# Fitting a nanobody to a Blastopirellula marina protein

The surface this nanobody covers is made of helices, loops and some strand, with hydrophobic side chains lying among charged ones. It belongs to an HTH cro/C1-type domain-containing protein from Blastopirellula marina, shown here perhaps only in part.

Target: MRVRGEFLRLLREQQGWTQDQLADHAGYSDRLIRKAEAGGALHPDTIEVLADALSTETAPIFPEDLVTSPAAAVRSFVEAYRKKERQLVANFHTHLDDNVECFVAGDPEQIPFAGIWKTVDGFDSFWGSFFQLFSRPSKELYTPTVVTDGLTCIAIGQEQVELKDANQMTQSWVTIMFKFERGKIVKIDDFFDTAATAQIIREMRAKRQTPKSPET

Starting nanobody: QVQLQESGGGLVQAGGSLRLTCALSERSSDIFELGWFRQPPGKEREFVASLWASNGIAHYTDSVKGRFTISRDNAENTLYLQMNSLKTEDTAVYYCAAVLIDSSGGKLTFDYWGQGTQVTVSS

Here is the predicted structure of the unmutated complex.
Amino acid sequence: MRVRGEFLRLLREQQGWTQDQLADHAGYSDRLIRKAEAGGALHPDTIEVLADALSTETAPIFPEDLVTSPAAAVRSFVEAYRKKERQLVANFHTHLDDNVECFVAGDPEQIPFAGIWKTVDGFDSFWGSFFQLFSRPSKELYTPTVVTDGLTCIAIGQEQVELKDANQMTQSWVTIMFKFERGKIVKIDDFFDTAATAQIIREMRAKRQTPKSPET
Amino acid sequence: QVQLQESGGGLVQAGGSLRLTCALSERSSDIFELGWFRQPPGKEREFVASLWASNGIAHYTDSVKGRFTISRDNAENTLYLQMNSLKTEDTAVYYCAAVLIDSSGGKLTFDYWGQGTQVTVSS
């Protein structure tokens, strides 16, 4: 299995250890530690020992944390979102912890899908609510930059959505933060221009609350 | 296709209460919003209350806020309007209505309406 060598180095440096000191704590050679930090392939038993050696009481490290790429998982999300839209969770659910929590920014009184969605089923329901209201008129626009810091991965890019029935569009930066534990996503925070989103929803509601003849 | 049927209207004295019920004829995962409208004598139909299907958050016109409560029973596919502290100006035919999401290019408008139920508030 290939190790996240830069993350391994980060953890070692946070302990204040040299490569020799990590080798001593784990019971391995300096050469094995250098191979691991260069992104080399290691036996699963070796990865388990390294995770244990790098764990602290306040910051446990699991074998999956050392081998699972957060960026690869988030790029899989981006592809599933772009290609499958409402159905994205069917192609993505294996990346999610069973008890994942998704926070969607905004005021629930103004934005019907804002708030907290719990579990894989809750995350799927959020996308049901979102795609019931919005479509994506510019399918190729959302190509976010993906940035990883340890067990946190952020996708940031522009997306354009169109409110069904109203022919009203908004385009804004979308920032989605993914937190990982044991190789799974445990938390998702979704931020966007909530003021613009609330405004177009409010305008749609104002138009719909006056009954209309079939011709208007 | 959804059908809506109101009940619970009638004659009530000012300060009294009524509970309106709206039965929906079929389950639909495509409901976006449910609402109540009313048509006072000689006036156009006006908005009373609505709720989001996704989170149950309610919205009210100013004149009924604090007196009326909209709610939904998903298991029985039923929408309610609890009307308290009724005033003579609440006299109207009350309609329930729905916004459905139509994936074939439809509209997010209140296109589905009940037949209406009369509410008369006497002084």
């Amino acid at each position: 299995m290939r190790v996240r060598g830069e993350f391994l180095r980060l953890l070692r440096e946070q302990q204040g250890w040299t490569q020799d000191q990590l080798a001593d704590h784990a019971g391995y050679s300096d050469r094995l530690i250098r191979k691991a930090e260069a992104g080399g392939a290691l036996h699963p038993d070796t990865i388990e020992v390294l995770a244990d050696a790098l764990s602290t009481e306040t910051a446990p490290i699991f074998p999956e944390d050392l081998v699972t790429s957060p960026a690869a998982a988030v790029r899989s999300f981006v592809e599933a979102y772009r290609k499958k839209e409402r159905q994205l969770v069917a192609n993505f659910h294996t990346h999610l912890d069973d008890n994942v929590e998704c926070f969607v920014a905004g005021d629930p009184e103004q934005i019907p899908f804002a708030g907290i969605w719990k579990t894989v089923d809750g995350f799927d329901s959020f996308w049901g609510s979102f795609f019931q209201l919005f479509s994506r008129p510019s399918k190729e626009l959302y190509t976010p930059t993906v940035v990883t810091d340890g067990l946190t991965c952020i996708a940031i890019g522009q997306e354009q959505v169109e409110l069904k029935d109203a022919n009203q569009m908004t385009q804004s930066w979308v920032t989605i933060m993914f937190k990982f534990e044991r190789g799974k996503i445990v938390k998702i925070d979704d931020f966007f221009d909530t003021a613009a989103t609330a405004q177009i929803i409010r305008e749609m509601r104002a138009k719909r609350q006056t009954p209309k003849s079939p011709e208007t | 296709q959804v059908q809506l049927q109101e009940s619970g209207g009638g004659l009530v004295q000012a300060g009294g209460s009524l509970r309106l019920t709206c039965a929906l004829s079929e389950r639909s995962s495509d409901i976006f919003e449910l609402g109540w409208f009313r048509q006072p004598p000689g006036k156009e139909r006006e908005f009373v209350a609505s709720l989001w299907a996704s989170n149950g958050i309610a919205h009210y016109t100013d004149s009924v806020k604090g007196r009326f409560t909209i709610s939904r029973d998903n298991a029985e596919n039923t929408l309610y309007l609890q009307m308290n502290s009724l005033k003579t100006e609440d006299t109207a035919v009350y309609y329930c209505a729905a916004v459905l999401i139509d994936s074939s290019g439809g509209k997010l408008t209140f296109d589905y309406w009940g037949q209406g139920t009369q509410v008369t508030v006497s002084s």

Every structure and outcome is computed, with nothing measured in a laboratory. Numbering is sequential along each chain, without an antibody scheme. Each design is built from, and compared with, the parent sequence, meaning the best so far.

## Design 1

Problem: Is H59E/T109Q predicted to improve on the parent sequence?

Solution: No, it is a step backward. In binder CDR2, His59 packs against target Arg205 and hydrogen-bonds to it and the Glu109 backbone. Glutamate instead forms a salt bridge with target Arg205 and a hydrogen bond to Gln209. CDR3 position 109 stays peripheral. Charge pairing may not repay the lost ring packing and backbone bond.

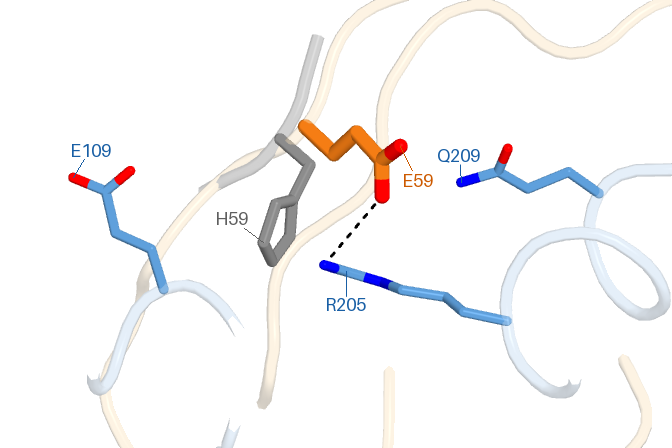
H59E near target Glu109, Arg205 and Gln209, with the old side chain gray, the new one orange and target residues blue. Each close-up shows one of several predicted models, with close polar atoms joined by dashes; the discussion ignores those that don't recur across predictions.

## Design 2

Problem: How does predicted affinity change with F32I/V99E?

Solution: It falls sharply, and no reliable complex emerges. The parent's CDR1 Phe32 rests against target Pro112, Leu133, Met204 and Arg208, while CDR3 Val99 grazes Arg208. Isoleucine may underfill this largely hydrophobic patch, or glutamate may bring charge into a sheltered spot.

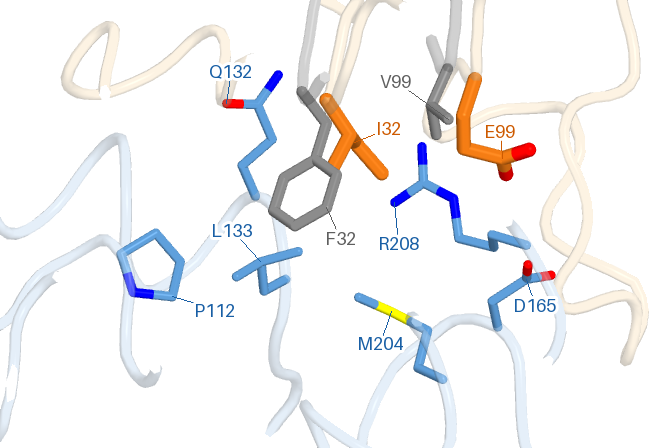
F32I/V99E with target Pro112, Leu133, Met204 and Arg208.

## Design 3

Problem: Is the target predicted to be bound less tightly after I101T/G106R?

Solution: No, about equally tightly, and the parent stays. In binder CDR3, Thr101 packs against target Gln132 as isoleucine does. Gly106 skims target Asp165, and arginine merely skims Lys164. Little changes at the interface, which may explain the tolerance.

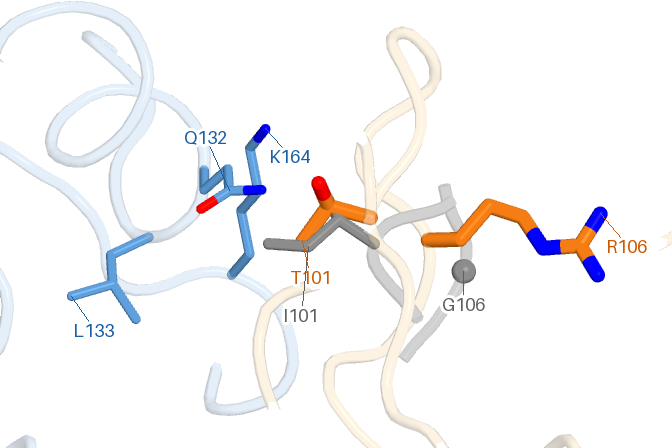
I101T/G106R with target Gln132, Leu133 and Lys164.

## Design 4

Problem: Is W52I/L108K a predicted improvement?

Solution: No, it is a large step backward, without a dependable pose. The parent's CDR2 Trp52 lies against target Pro112, Ile201 and Arg205, and CDR3 Leu108 against Leu133, Asp165 and Met204. Losing the broad indole, or putting lysine's charge near target Arg208, could each be responsible.

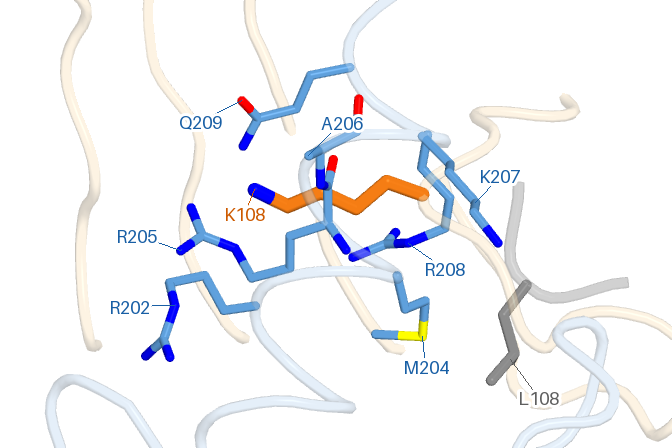
L108K laid onto the parent's pose, near target Met204, Arg205 and Arg208.

## Design 5

Problem: Describe the change in predicted affinity from D30N/V99I.

Solution: It rises, making this the parent sequence. CDR1 position 30 loses its faint contact with target Gln132, while the larger Ile99 brushes both Gln132 and Arg208. The pose shifts: binder Phe32 leaves target Arg208 for Ser129 and Gln132, and binder Ser54 meets target Trp117. The gain may come from this reseating, but neither substitution is isolated.

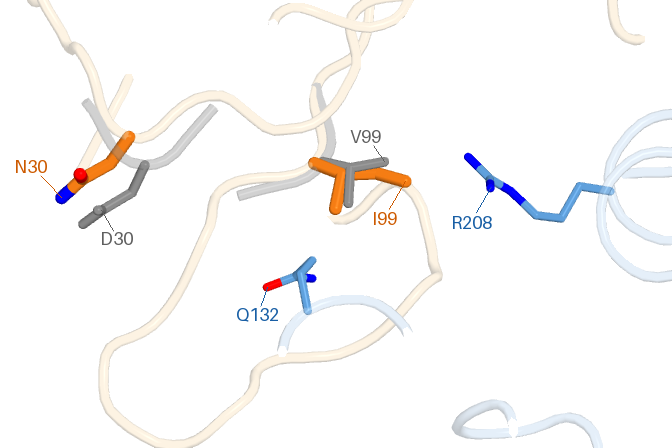
D30N/V99I near target Gln132 and Arg208, with the old binder laid onto the new pose.

## Design 6

Problem: Is binding expected to loosen after I99A/L108R?

Solution: Yes, greatly, and the complex cannot be placed with confidence. The parent's Leu108 packs against target Leu133, Leu163 and Lys164, a plausibly poor home for a long cation. Alanine also strips most of the bulk from binder position 99.

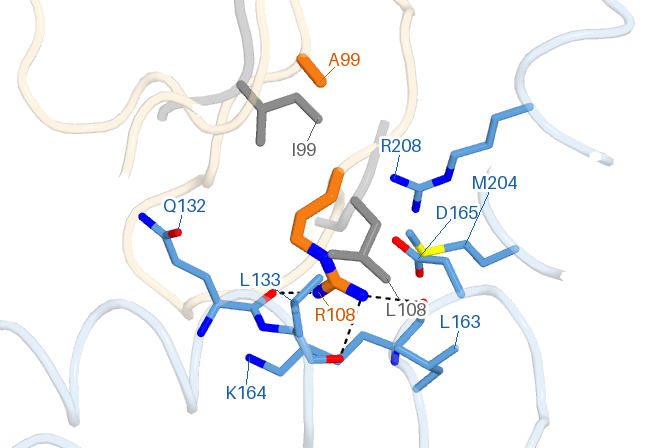
I99A/L108R with target Gln132, Leu133, Leu163, Lys164 and Arg208.

## Design 7

Problem: Does W52T/G106N beat the parent sequence in the prediction?

Solution: No, it falls far behind, with no trustworthy pose. The parent's Trp52 spans the target loop from Glu109 to Pro112, plus helical Ile201 and Arg205, far more than threonine could cover. Binder Gly106 only grazes the target, so suspicion falls mainly on W52T.

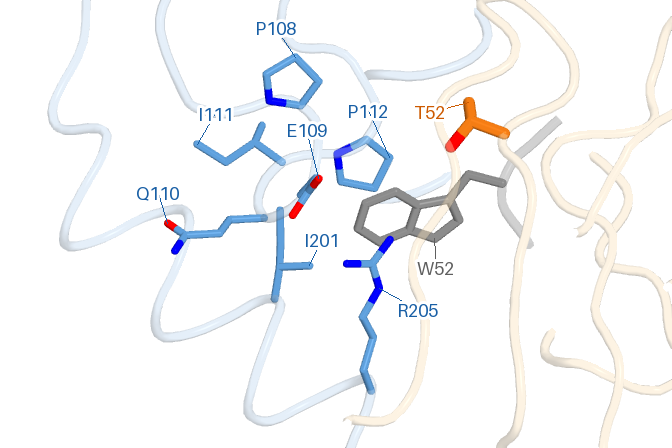
W52T with target Glu109 to Pro112, Ile201 and Arg205.

## Design 8

Problem: What happens to predicted affinity with I57V/G105N?

Solution: It rises, and both substitutions carry forward. CDR2 Val57 keeps isoleucine's packing against target Glu109, and CDR3 position 105 makes no lasting contact before or after. Framework Phe47 gains packing against target Arg208, while binder Leu108 loses its backbone bond there. These contacts do not clearly explain the gain.

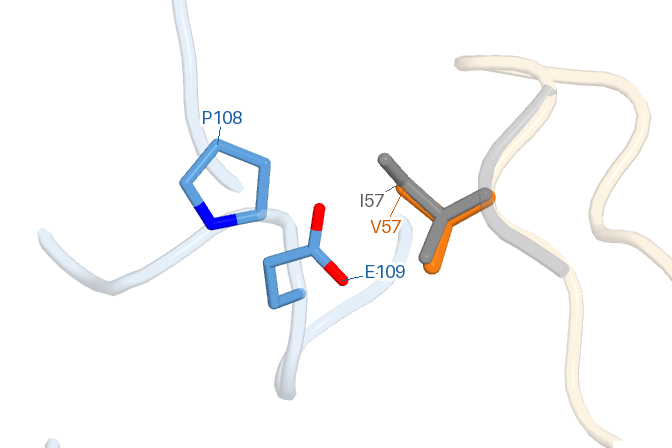
I57V beside target Pro108 and Glu109.

## Design 9

Problem: Does L100Q/F110D weaken predicted binding?

Solution: Yes, greatly. In binder CDR3, position 100 loses its backbone hydrogen bond to target Gln132, and position 110 trades aromatic packing on Arg208 for a salt bridge with Lys212. The pose shifts, and binder Glu33 and Phe47 also leave target Arg208. The new charge pair seems poor compensation.

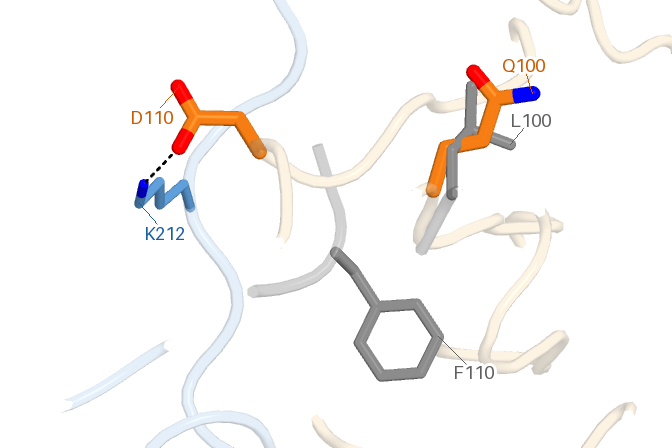
L100Q/F110D near target Lys212, with the old binder laid onto the new pose.

## Design 10

Problem: Is I99S/F110Y predicted to be an advance?

Solution: No, it is a step backward. Binder Ser99 hydrogen-bonds to target Arg208 but gives up isoleucine's packing against Gln132. Binder Tyr110 retains the ring contact with target Arg208, though Phe47 loses its own. Lost hydrophobic bulk may be the cause, but tyrosine's hydroxyl could contribute.

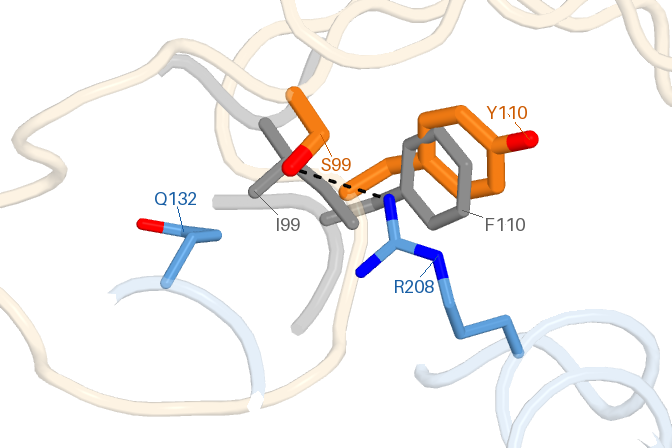
I99S/F110Y with target Gln132 and Arg208.

## Design 11

Problem: Describe the predicted effect of D102R/S103P on affinity.

Solution: It falls steeply. The parent's CDR3 Asp102 forms a salt bridge with target Arg86 and a backbone hydrogen bond to Gln132, which Ser103 brushes. Neither replacement keeps a steady contact. Arginine may be repelled by target Arg86, and proline may distort the loop.

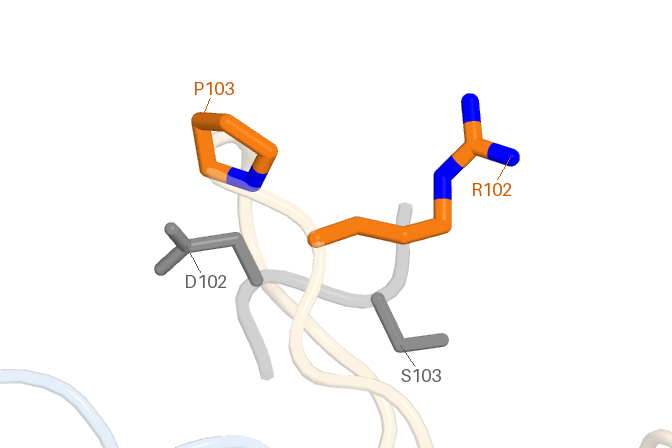
D102R/S103P with the old binder laid onto the new pose and no target residue close enough to draw.

## Design 12

Problem: Is the target predicted to be held less tightly after K107A/L108G?

Solution: No, more tightly, so this becomes the parent sequence. Binder Lys107, which lay against target Asp165, gives way to an alanine that packs against Leu133, Leu163 and Lys164, roughly replacing binder Leu108. The backbones of binder Ser103 and Ala107 now hydrogen-bond to target Lys164, Gly106 to Asp165, and Gly108 to Arg208. Smaller side chains apparently let CDR3 settle closer, offsetting lost backbone bonds to target Gln132.

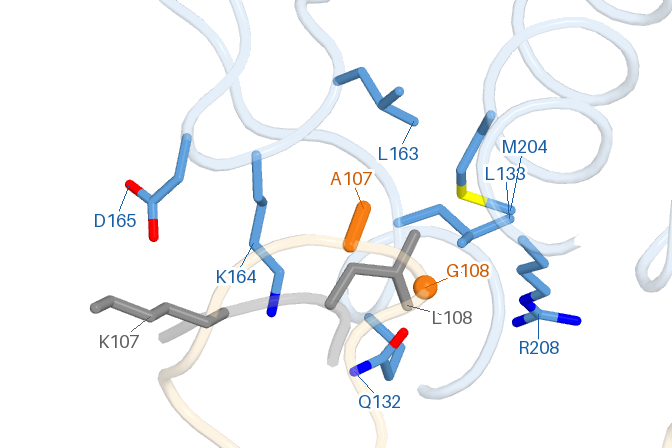
K107A/L108G with target Leu133, Leu163, Lys164, Asp165 and Arg208.

## Design 13

Problem: Does the prediction favor F32I/V57I over the parent sequence?

Solution: No, it is far worse. Binder Ile32 keeps target Gln132 and Leu133 but misses Pro112 and Ser129, which phenylalanine reaches. Binder Ile57 adds target Pro108 to its Glu109 contact. Earlier parents tolerate Ile57, so the missing ring is the likelier main cause.

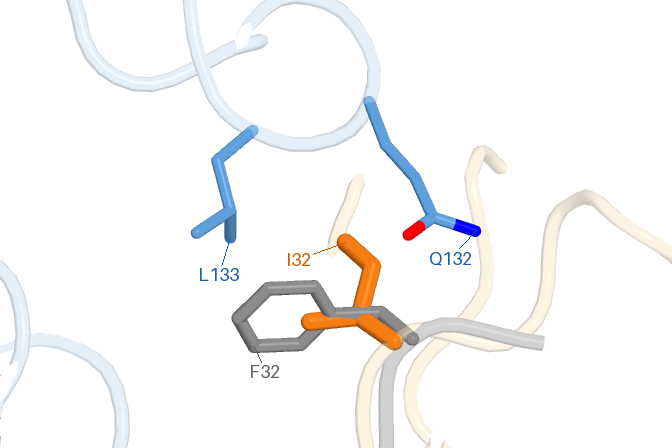
F32I near target Gln132 and Leu133, with the old binder laid onto the new pose.

## Design 14

Problem: How does predicted affinity respond to F32N/G106E?

Solution: It drops sharply. Binder Asn32 hydrogen-bonds to target Ser129 and Gln132 but abandons Pro112 and Leu133. Binder Glu106 replaces glycine's backbone bond to target Asp165 with packing against that like-charged residue. Lost hydrophobic cover and repulsion may both matter.

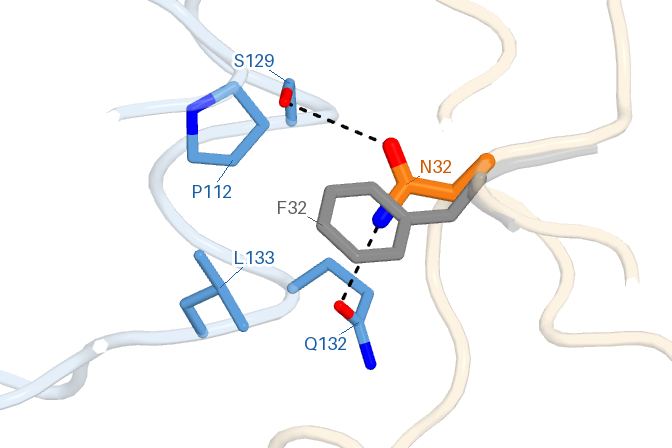
F32N with target Pro112, Ser129, Gln132 and Leu133.

## Design 15

Problem: Is looser binding expected after S103Q/G106Y?

Solution: No, it is about equal, and the parent stays. Binder positions 103 and 107 lose their backbone bonds to target Lys164. Binder Tyr106 packs against target Asp165 and bonds through its backbone to Gln132, while the backbones of binder Gly108 and Thr109 take over glycine's bonding to Asp165. These exchanges seem to cancel.

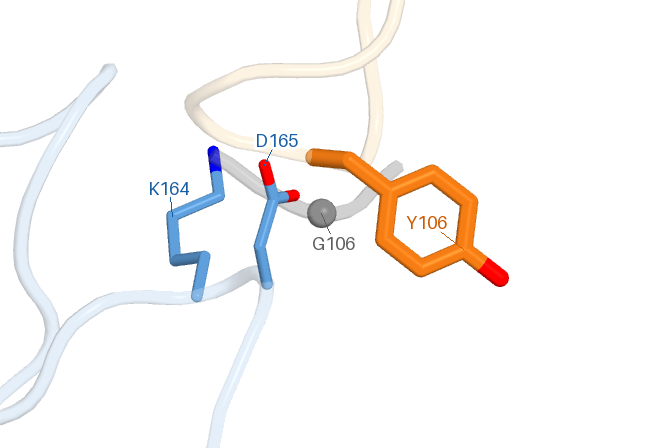
G106Y beside target Lys164 and Asp165.

## What the predictions favor

Design 12 is the best overall, predicted to bind far better than the start, with a confidently modelled interface. It carries D30N/I57V/V99I/G105N/K107A/L108G.

Final nanobody: QVQLQESGGGLVQAGGSLRLTCALSERSSNIFELGWFRQPPGKEREFVASLWASNGVAHYTDSVKGRFTISRDNAENTLYLQMNSLKTEDTAVYYCAAILIDSSNGAGTFDYWGQGTQVTVSS

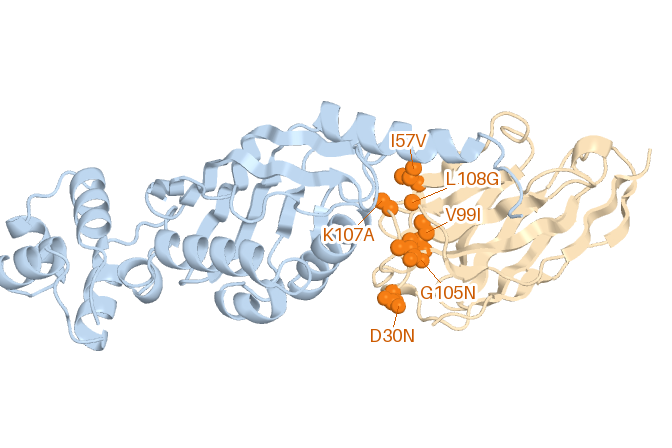
The final complex, with the target pale blue, the binder pale orange and side chains that differ from the start as orange spheres.

Since substitutions come in pairs, lessons about single positions are inferences. The predictions favor large aromatics at binder positions 32 and 52, with Phe32 covering target Pro112 and Leu133, and Trp52 bridging the Glu109 to Pro112 loop and Ile201 and Arg205. Target Arg208 is best served by binder Glu33's salt bridge and the rings of Phe47 and Phe110, and target Arg205 by binder His59.

In CDR3, the predictions favor a branched hydrophobe at 99 and the small Ala107 and Gly108 pair, with backbone bonds to target Lys164, Asp165 and Arg208. Binder position 106 can accept bulk. They disfavor shrinking the aromatics, trading packing for isolated polar contacts, placing a cation at binder position 108, and combining arginine at 102 with proline at 103.